The starting design is a 64-residue minibinder that lies against a thioesterase family protein from Cyanophyceae, pairing one strand with a target strand and resting a helix alongside. All structures and outcomes described here are computed, and none reflects a measured affinity.

Target sequence: MTDLPPISPLPQLGAVYDGWFNFPVRVYPHHTDYAGVVWHGSYINWMESARVECLRSVGISFEDLVAAGVNLPVVNLSIRYHLPAKMGDDVIVMTKLQNPEKLRLNWAYQIRTENDLCVTALVTLVAVDMEKNKILRTLPSSLVGAIARLVGNDITPN

Starting design: MEVRRFTQDLPGLAQGVLEAFARAVIAQVPPWNDGIEIEINVRVVEEDGRLRADVVVRIRPRPQ

Structure prediction before any mutation:
Amino acid sequence: MTDLPPISPLPQLGAVYDGWFNFPVRVYPHHTDYAGVVWHGSYINWMESARVECLRSVGISFEDLVAAGVNLPVVNLSIRYHLPAKMGDDVIVMTKLQNPEKLRLNWAYQIRTENDLCVTALVTLVAVDMEKNKILRTLPSSLVGAIARLVGNDITPN
Amino acid sequence: MEVRRFTQDLPGLAQGVLEAFARAVIAQVPPWNDGIEIEINVRVVEEDGRLRADVVVRIRPRPQ
Repeated sequence: MTDLPPISPLPQLGAVYDGWFNFPVRVYPHHTDYAGVVWHGSYINWMESARVECLRSVGISFEDLVAAGVNLPVVNLSIRYHLPAKMGDDVIVMTKLQNPEKLRLNWAYQIRTENDLCVTALVTLVAVDMEKNKILRTLPSSLVGAIARLVGNDITPN
Repeated sequence: MEVRRFTQDLPGLAQGVLEAFARAVIAQVPPWNDGIEIEINVRVVEEDGRLRADVVVRIRPRPQ
């Protein structure tokens, strides 16, 4: 019987292909319960890490946003837990920033192992002025540029 | 199918607040296993100038 080949190495952190950014995760014991099953909350943490790294890949660091007085709080979180990952699995968090509408940043997620789709999610962020605690009417130009690169998904070779 | 609902007043829109509430709610549902799927929807609602988080958790048998 020929088995599917195992996933040997973790994929490289994050080139963007067709808008999807790949964030590989090594499952550690603190991600799991006593039976080695990944906790529901670990996926939420992984999704945050993935979008932070995705933004960093196009020139936006979390620390620069904070220094500019901007937060990106979550205002909507929709998660479907299909099949749990387990200790020993190779996990990929795939995330894609969808076309923004009305200044909302909608992040789609698929979290996979070699053979399973474990979690799907949609996470909505808004940009907030930290001093005034108000949703920004306009985004910083650097953030607009980064969003355009992610949403435009320029995969056309130059 | 089991449905559970949670509500929490929010002090404001800040980084990580909604995720923290989602994790706290998740800790109260039964452990996830191969026999069930779980769906969680968390959103911010504004009413009378006050913010709150509404959470709906749906738990269902996994289709075989």

The binder's second strand forms backbone hydrogen bonds from Ile38, Ile40, Val42 and Val44 to target Tyr81, Ile79, Leu77 and Val75, respectively. On the binder's helix, Leu18 meets target Val74 and Val75, Glu19 forms a salt bridge with target Arg51, and Ile26 rests on target His40. Loops flank these elements, with binder Leu13 against target Val128 and Ile135, and binder Trp32 near target Tyr81.

The first variant, Q15D, is about as likely to bind as the starting design, by the model. In its loop, Gln15 touches target Phe62 and hydrogen-bonds to the backbone of target Leu72. The shorter aspartate lies against target Asn71 instead, but the bond to Leu72 persists, which may explain the tolerance. Gln15 stays.

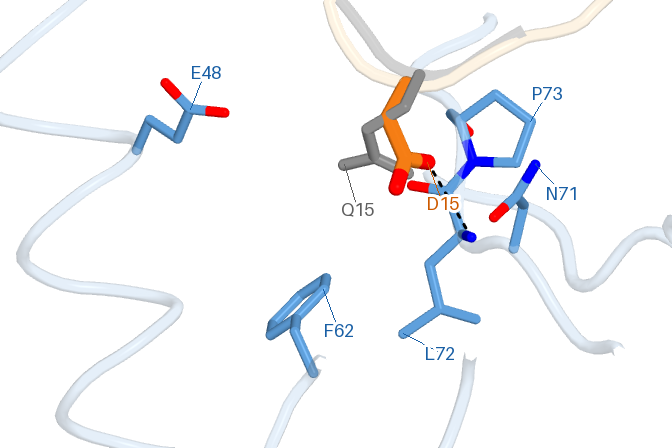
Q15D beside target Phe62, Asn71 and Leu72, with the old side chain in gray, the new one in orange and target residues in blue. These views use one predicted model apiece and draw its polar contacts as dashes; the description keeps to bonds found in a majority of the models.

W32L makes binding more likely in the model and gives the new working design. Leucine gives up the tryptophan's contacts with target Tyr43 and His82 while keeping His40, Tyr81, Leu83 and Pro84. Nearby, binder Val29 now touches target His40, and the backbone of binder Pro30 hydrogen-bonds to it. A smaller hydrophobic side chain plausibly lets the whole loop settle against the target.

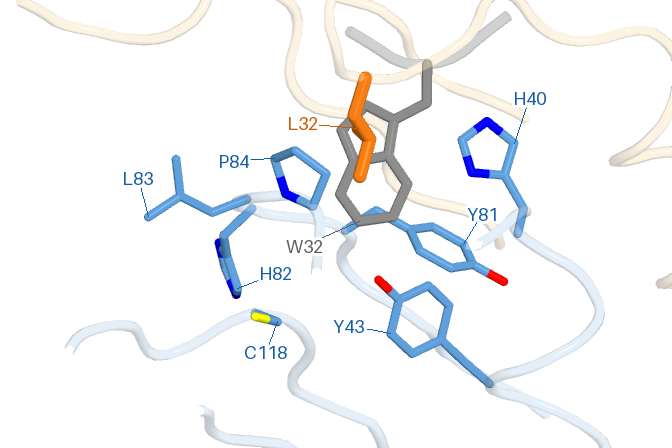
W32L among target His40, Tyr43, Tyr81, His82, Leu83 and Pro84.

Combining I40V with N41D leaves the predicted likelihood of binding essentially unchanged. Valine preserves the backbone bond to target Ile79, though its side chain meets Tyr81 in place of Ile79. Aspartate retains the asparagine's hydrogen bond to target Ser78 and adds a salt bridge to Arg80. Despite that charge pairing, there is no net benefit, and neither substitution is kept.

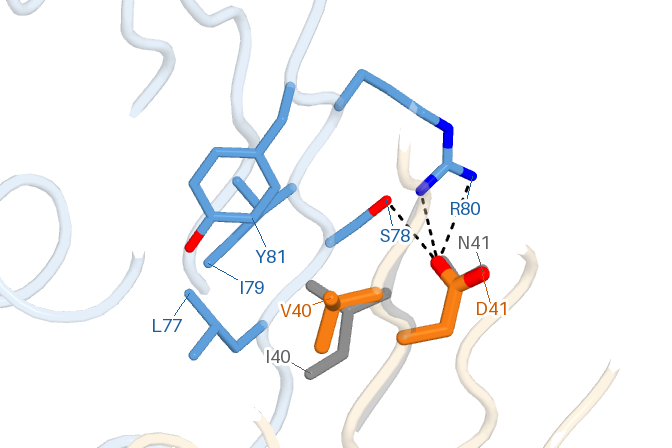
I40V and N41D along the target strand from Leu77 to Tyr81.

The variant carrying L18M and I40E is far less likely to bind, by the model, and is set aside. Methionine keeps target Val74 but exchanges Val75 for Ile44, and binder Gln15 loses its bond to target Leu72. Glutamate maintains the strand pairing and hydrogen-bonds to target Tyr81, but no longer packs against Ile79. Placing a charge in these nonpolar surroundings is probably costly, although the effects of the two substitutions cannot be separated.

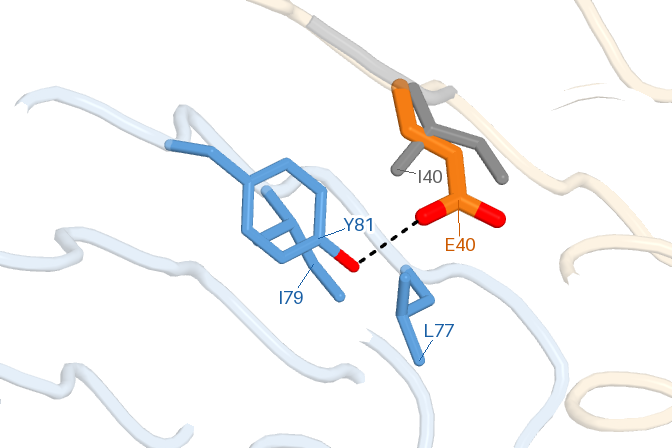
I40E near target Leu77, Ile79 and Tyr81.

With A22I, the model finds binding neither more nor less likely. Alanine and isoleucine alike only graze target Ile44 and Leu77 from the helix, so the added bulk finds little to grip. Elsewhere, binder Asn33 gains contact with target Val37, while the losses include the salt bridge from binder Glu19 to target Arg51. The working design retains alanine.

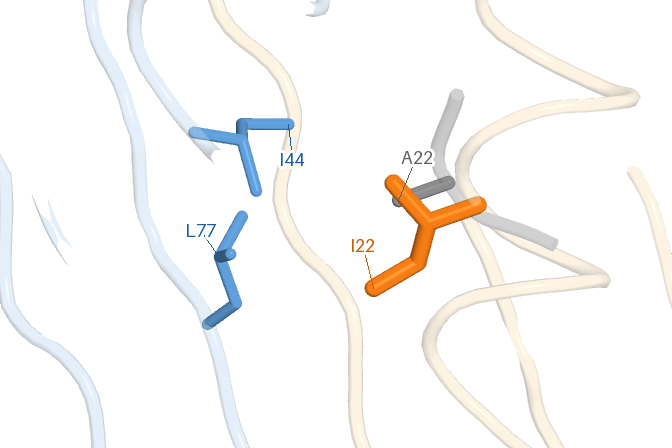
A22I facing target Ile44 and Leu77.

E37I has no appreciable effect on the modelled chance of binding and is not adopted. Glu37 sits at the fringe of the interface, scarcely reaching target Tyr81 and His82. Isoleucine is similarly distant from these and from Arg80, suggesting that the charge at this strand position contributes little.

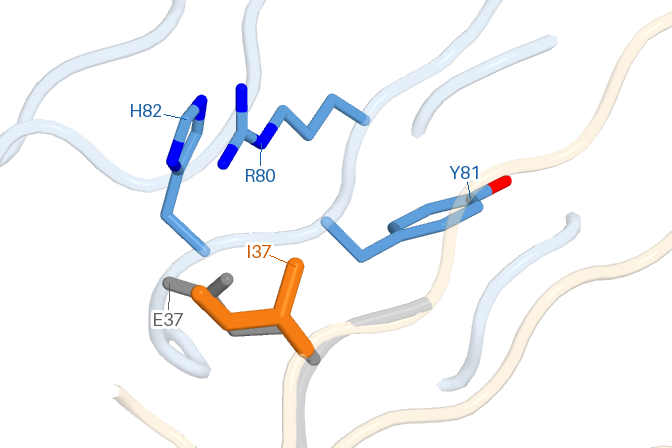
E37I near target Arg80, Tyr81 and His82.

The substitution I38Y lowers the predicted likelihood of binding, so Ile38 remains. Tyrosine preserves both the backbone bond and the packing with target Tyr81, and also reaches His40. However, binder Val29 and Pro30 lose their hold on that histidine, and binder Gln15 leaves target Phe62. The ring may compete with the binder's own loop for the space around target His40.

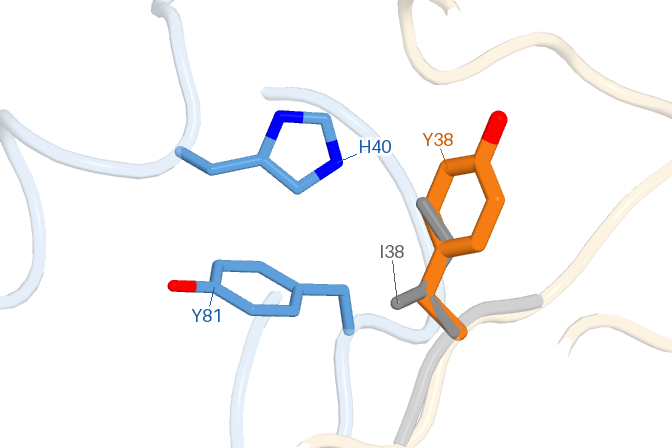
I38Y with target His40 and Tyr81.

Together, L13F and N41V yield a variant that the model considers less likely to bind, and both are dropped. Phenylalanine keeps the leucine's contacts with target Val128 and Ile135, adds Val75, and forms a backbone hydrogen bond to Asn133. Valine touches target Ser78 but cannot reproduce the asparagine's side-chain hydrogen bond. Either that lost bond or the bulkier loop residue could be responsible.

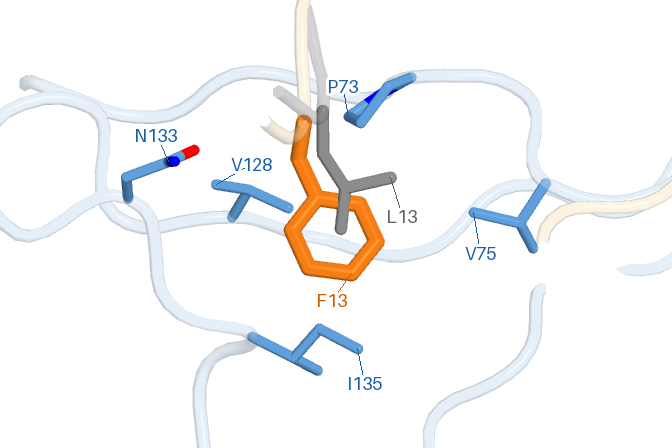
L13F among target Pro73, Val75, Val128, Asn133 and Ile135.

E37W is predicted to make binding less likely, and Glu37 is retained. Tryptophan lies against target His82, which glutamate hardly reaches, and no other contact is lost. The contacts do not explain this result.

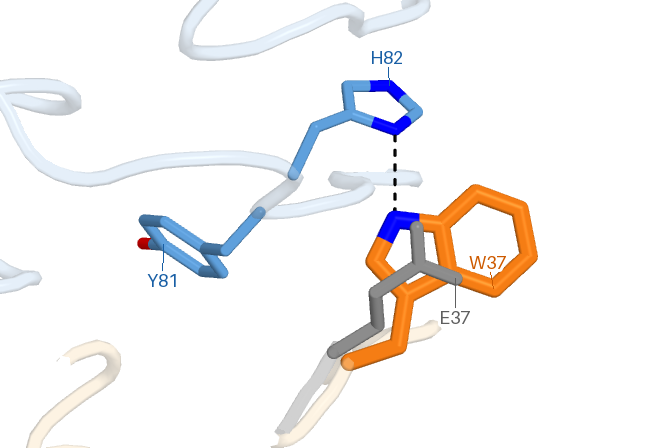
E37W beside target Tyr81 and His82.

When L32F accompanies V44I, the modelled chance of binding falls, and neither is carried forward. Phenylalanine exchanges target His40 for His82, and binder Pro30 loses its backbone bond to His40. Isoleucine engages target Val75 just as valine does. Since the Pro30 bond is also absent with tryptophan at position 32, an aromatic ring there is the likelier cause, though this pair does not isolate it.

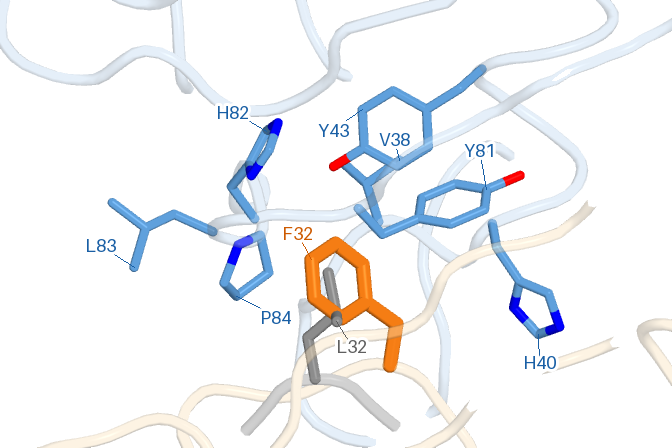
L32F among target His40, Tyr81, His82, Leu83 and Pro84.

By the model, I40W leaves the design far less likely to bind. The backbone bond to target Ile79 survives, but side-chain packing moves from Ile79 to Tyr81, and binder Arg23 loses contact with target Gly41. Valine makes the same exchange of partners without an evident penalty, so the indole's size is the more plausible problem. Ile40 stays.

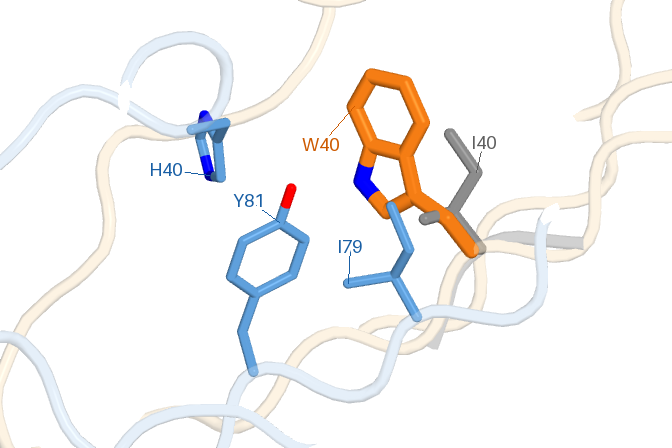
I40W near target His40, Ile79 and Tyr81.

The pairing of P11S and V42A raises the predicted likelihood of binding, and both enter the working design. Neither proline nor serine at loop position 11 makes a lasting target contact. Alanine keeps the backbone bond to target Leu77 but sheds the valine's packing against it, and binder Gln15 parts from target Phe62. These contacts offer no clear reason for the gain, and neither substitution can be credited alone.

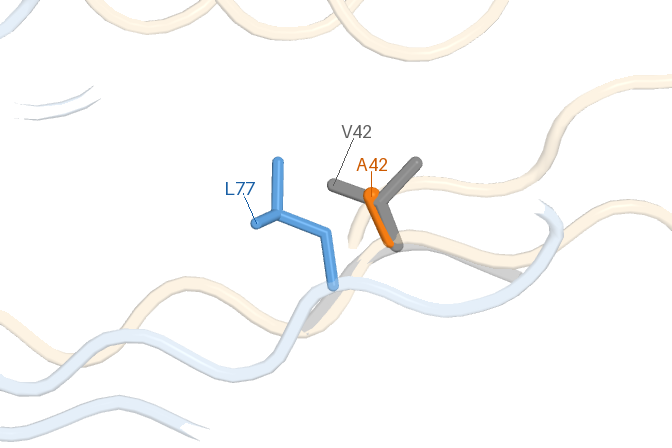
V42A opposite target Leu77.

P31N is about as likely to bind as this working design, according to the model, and is not kept. Where proline only brushes target His40, asparagine hydrogen-bonds to target Asp33 and the backbones of Val37, Val38 and His40, and rests against Trp39. Binder Ile26 and Val29 gain backbone bonds to target His40, while binder Leu32 and Ile38 lose some packing. The new polar interactions may merely repay the cost of displacing water.

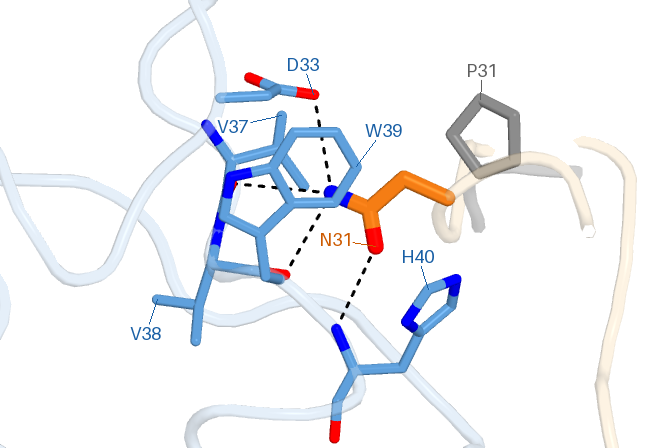
P31N with target Asp33, Val37, Val38, Trp39 and His40.

L18W sharply reduces the modelled likelihood of binding, so leucine remains. Leu18 lies along target Val74, Val75 and Asn76. Tryptophan keeps Val74 but reaches Ile44, Glu48, Leu77 and Val123, hydrogen-bonding to the Ile44 backbone. Meanwhile, binder Leu13, Gln15 and Glu19 lose interactions with target Val75, Leu72 and Ile44, respectively. The large ring appears to make room for itself at its neighbours' expense.

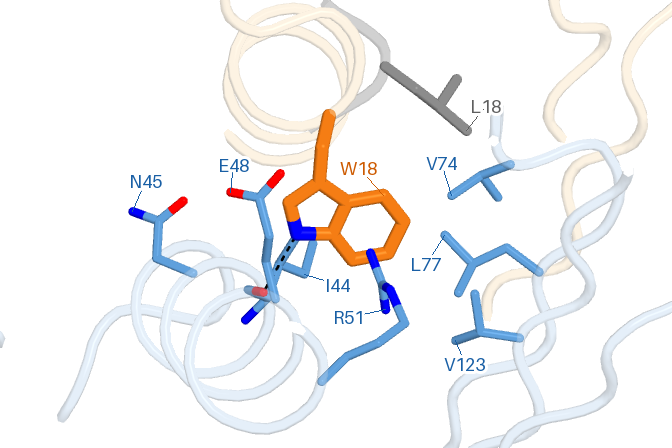
L18W, with the old binder laid onto the new pose, among target Ile44, Glu48, Val74, Leu77 and Val123.

For V44M, the predicted chance of binding holds steady. Methionine reproduces the valine's backbone bond and packing with target Val75, although binder Leu13 loses contact with that residue. This end of the strand seems to accept a longer hydrophobic side chain without benefiting from it, and Val44 is retained.

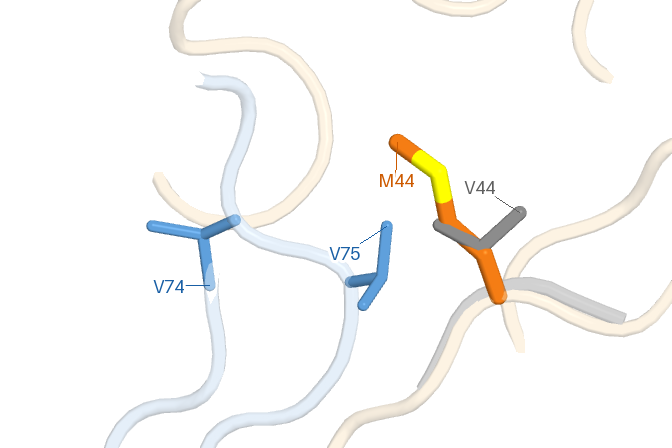
V44M beside target Val74 and Val75.

I26L produces a variant more likely to bind, by the model, and is adopted. Leucine preserves the contact with target His40 and extends to Tyr81. Binder Ile40 shifts from target Tyr81 to Ile79, and binder Ile38 releases target His40. Because the two side chains are isomers, the gain probably reflects shape: leucine branches farther from the backbone, which may suit both the helix and this aromatic surface.

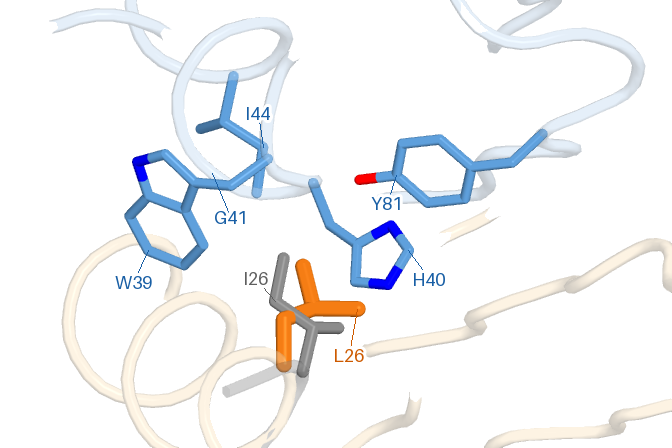
I26L among target Trp39, His40, Gly41, Ile44 and Tyr81.

The best design overall carries P11S, I26L, W32L and V42A. The model places its interface confidently and finds it far more likely to bind than the starting design.

Final design: MEVRRFTQDLSGLAQGVLEAFARAVLAQVPPLNDGIEIEINARVVEEDGRLRADVVVRIRPRPQ

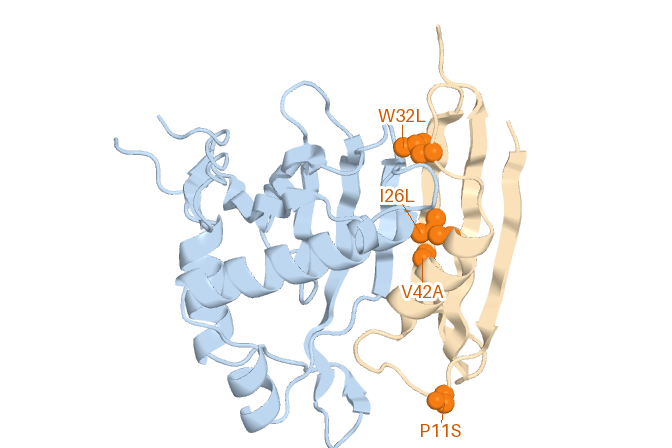
The final complex, with the target in pale blue, the binder in pale orange and the side chains that differ from the start as orange spheres.

Against this target, the predictions favor a binder strand whose positions 38, 40, 42 and 44 pair through the backbone with target Tyr81, Ile79, Leu77 and Val75. Aliphatic side chains suit it: isoleucine at 38 and 40, as little as alanine at 42, and valine or methionine at 44. Leucine is favored at binder position 18, against target Val74 and Val75, and at 26 and 32, around target Tyr81, leaving the binder loop room to engage target His40. The best model also retains binder Leu13 on target Val128 and Ile135, and polar links from binder Glu19, Arg23 and Asn41 to target Arg51, Asn45 and Ser78.

The predictions disfavor large aromatic residues at binder positions 18, 32, 37, 38 and 40, and probably a negative charge at 40. Additional contacts alone are a poor guide, since the model tends to prefer moderately sized side chains that fit alongside their neighbours.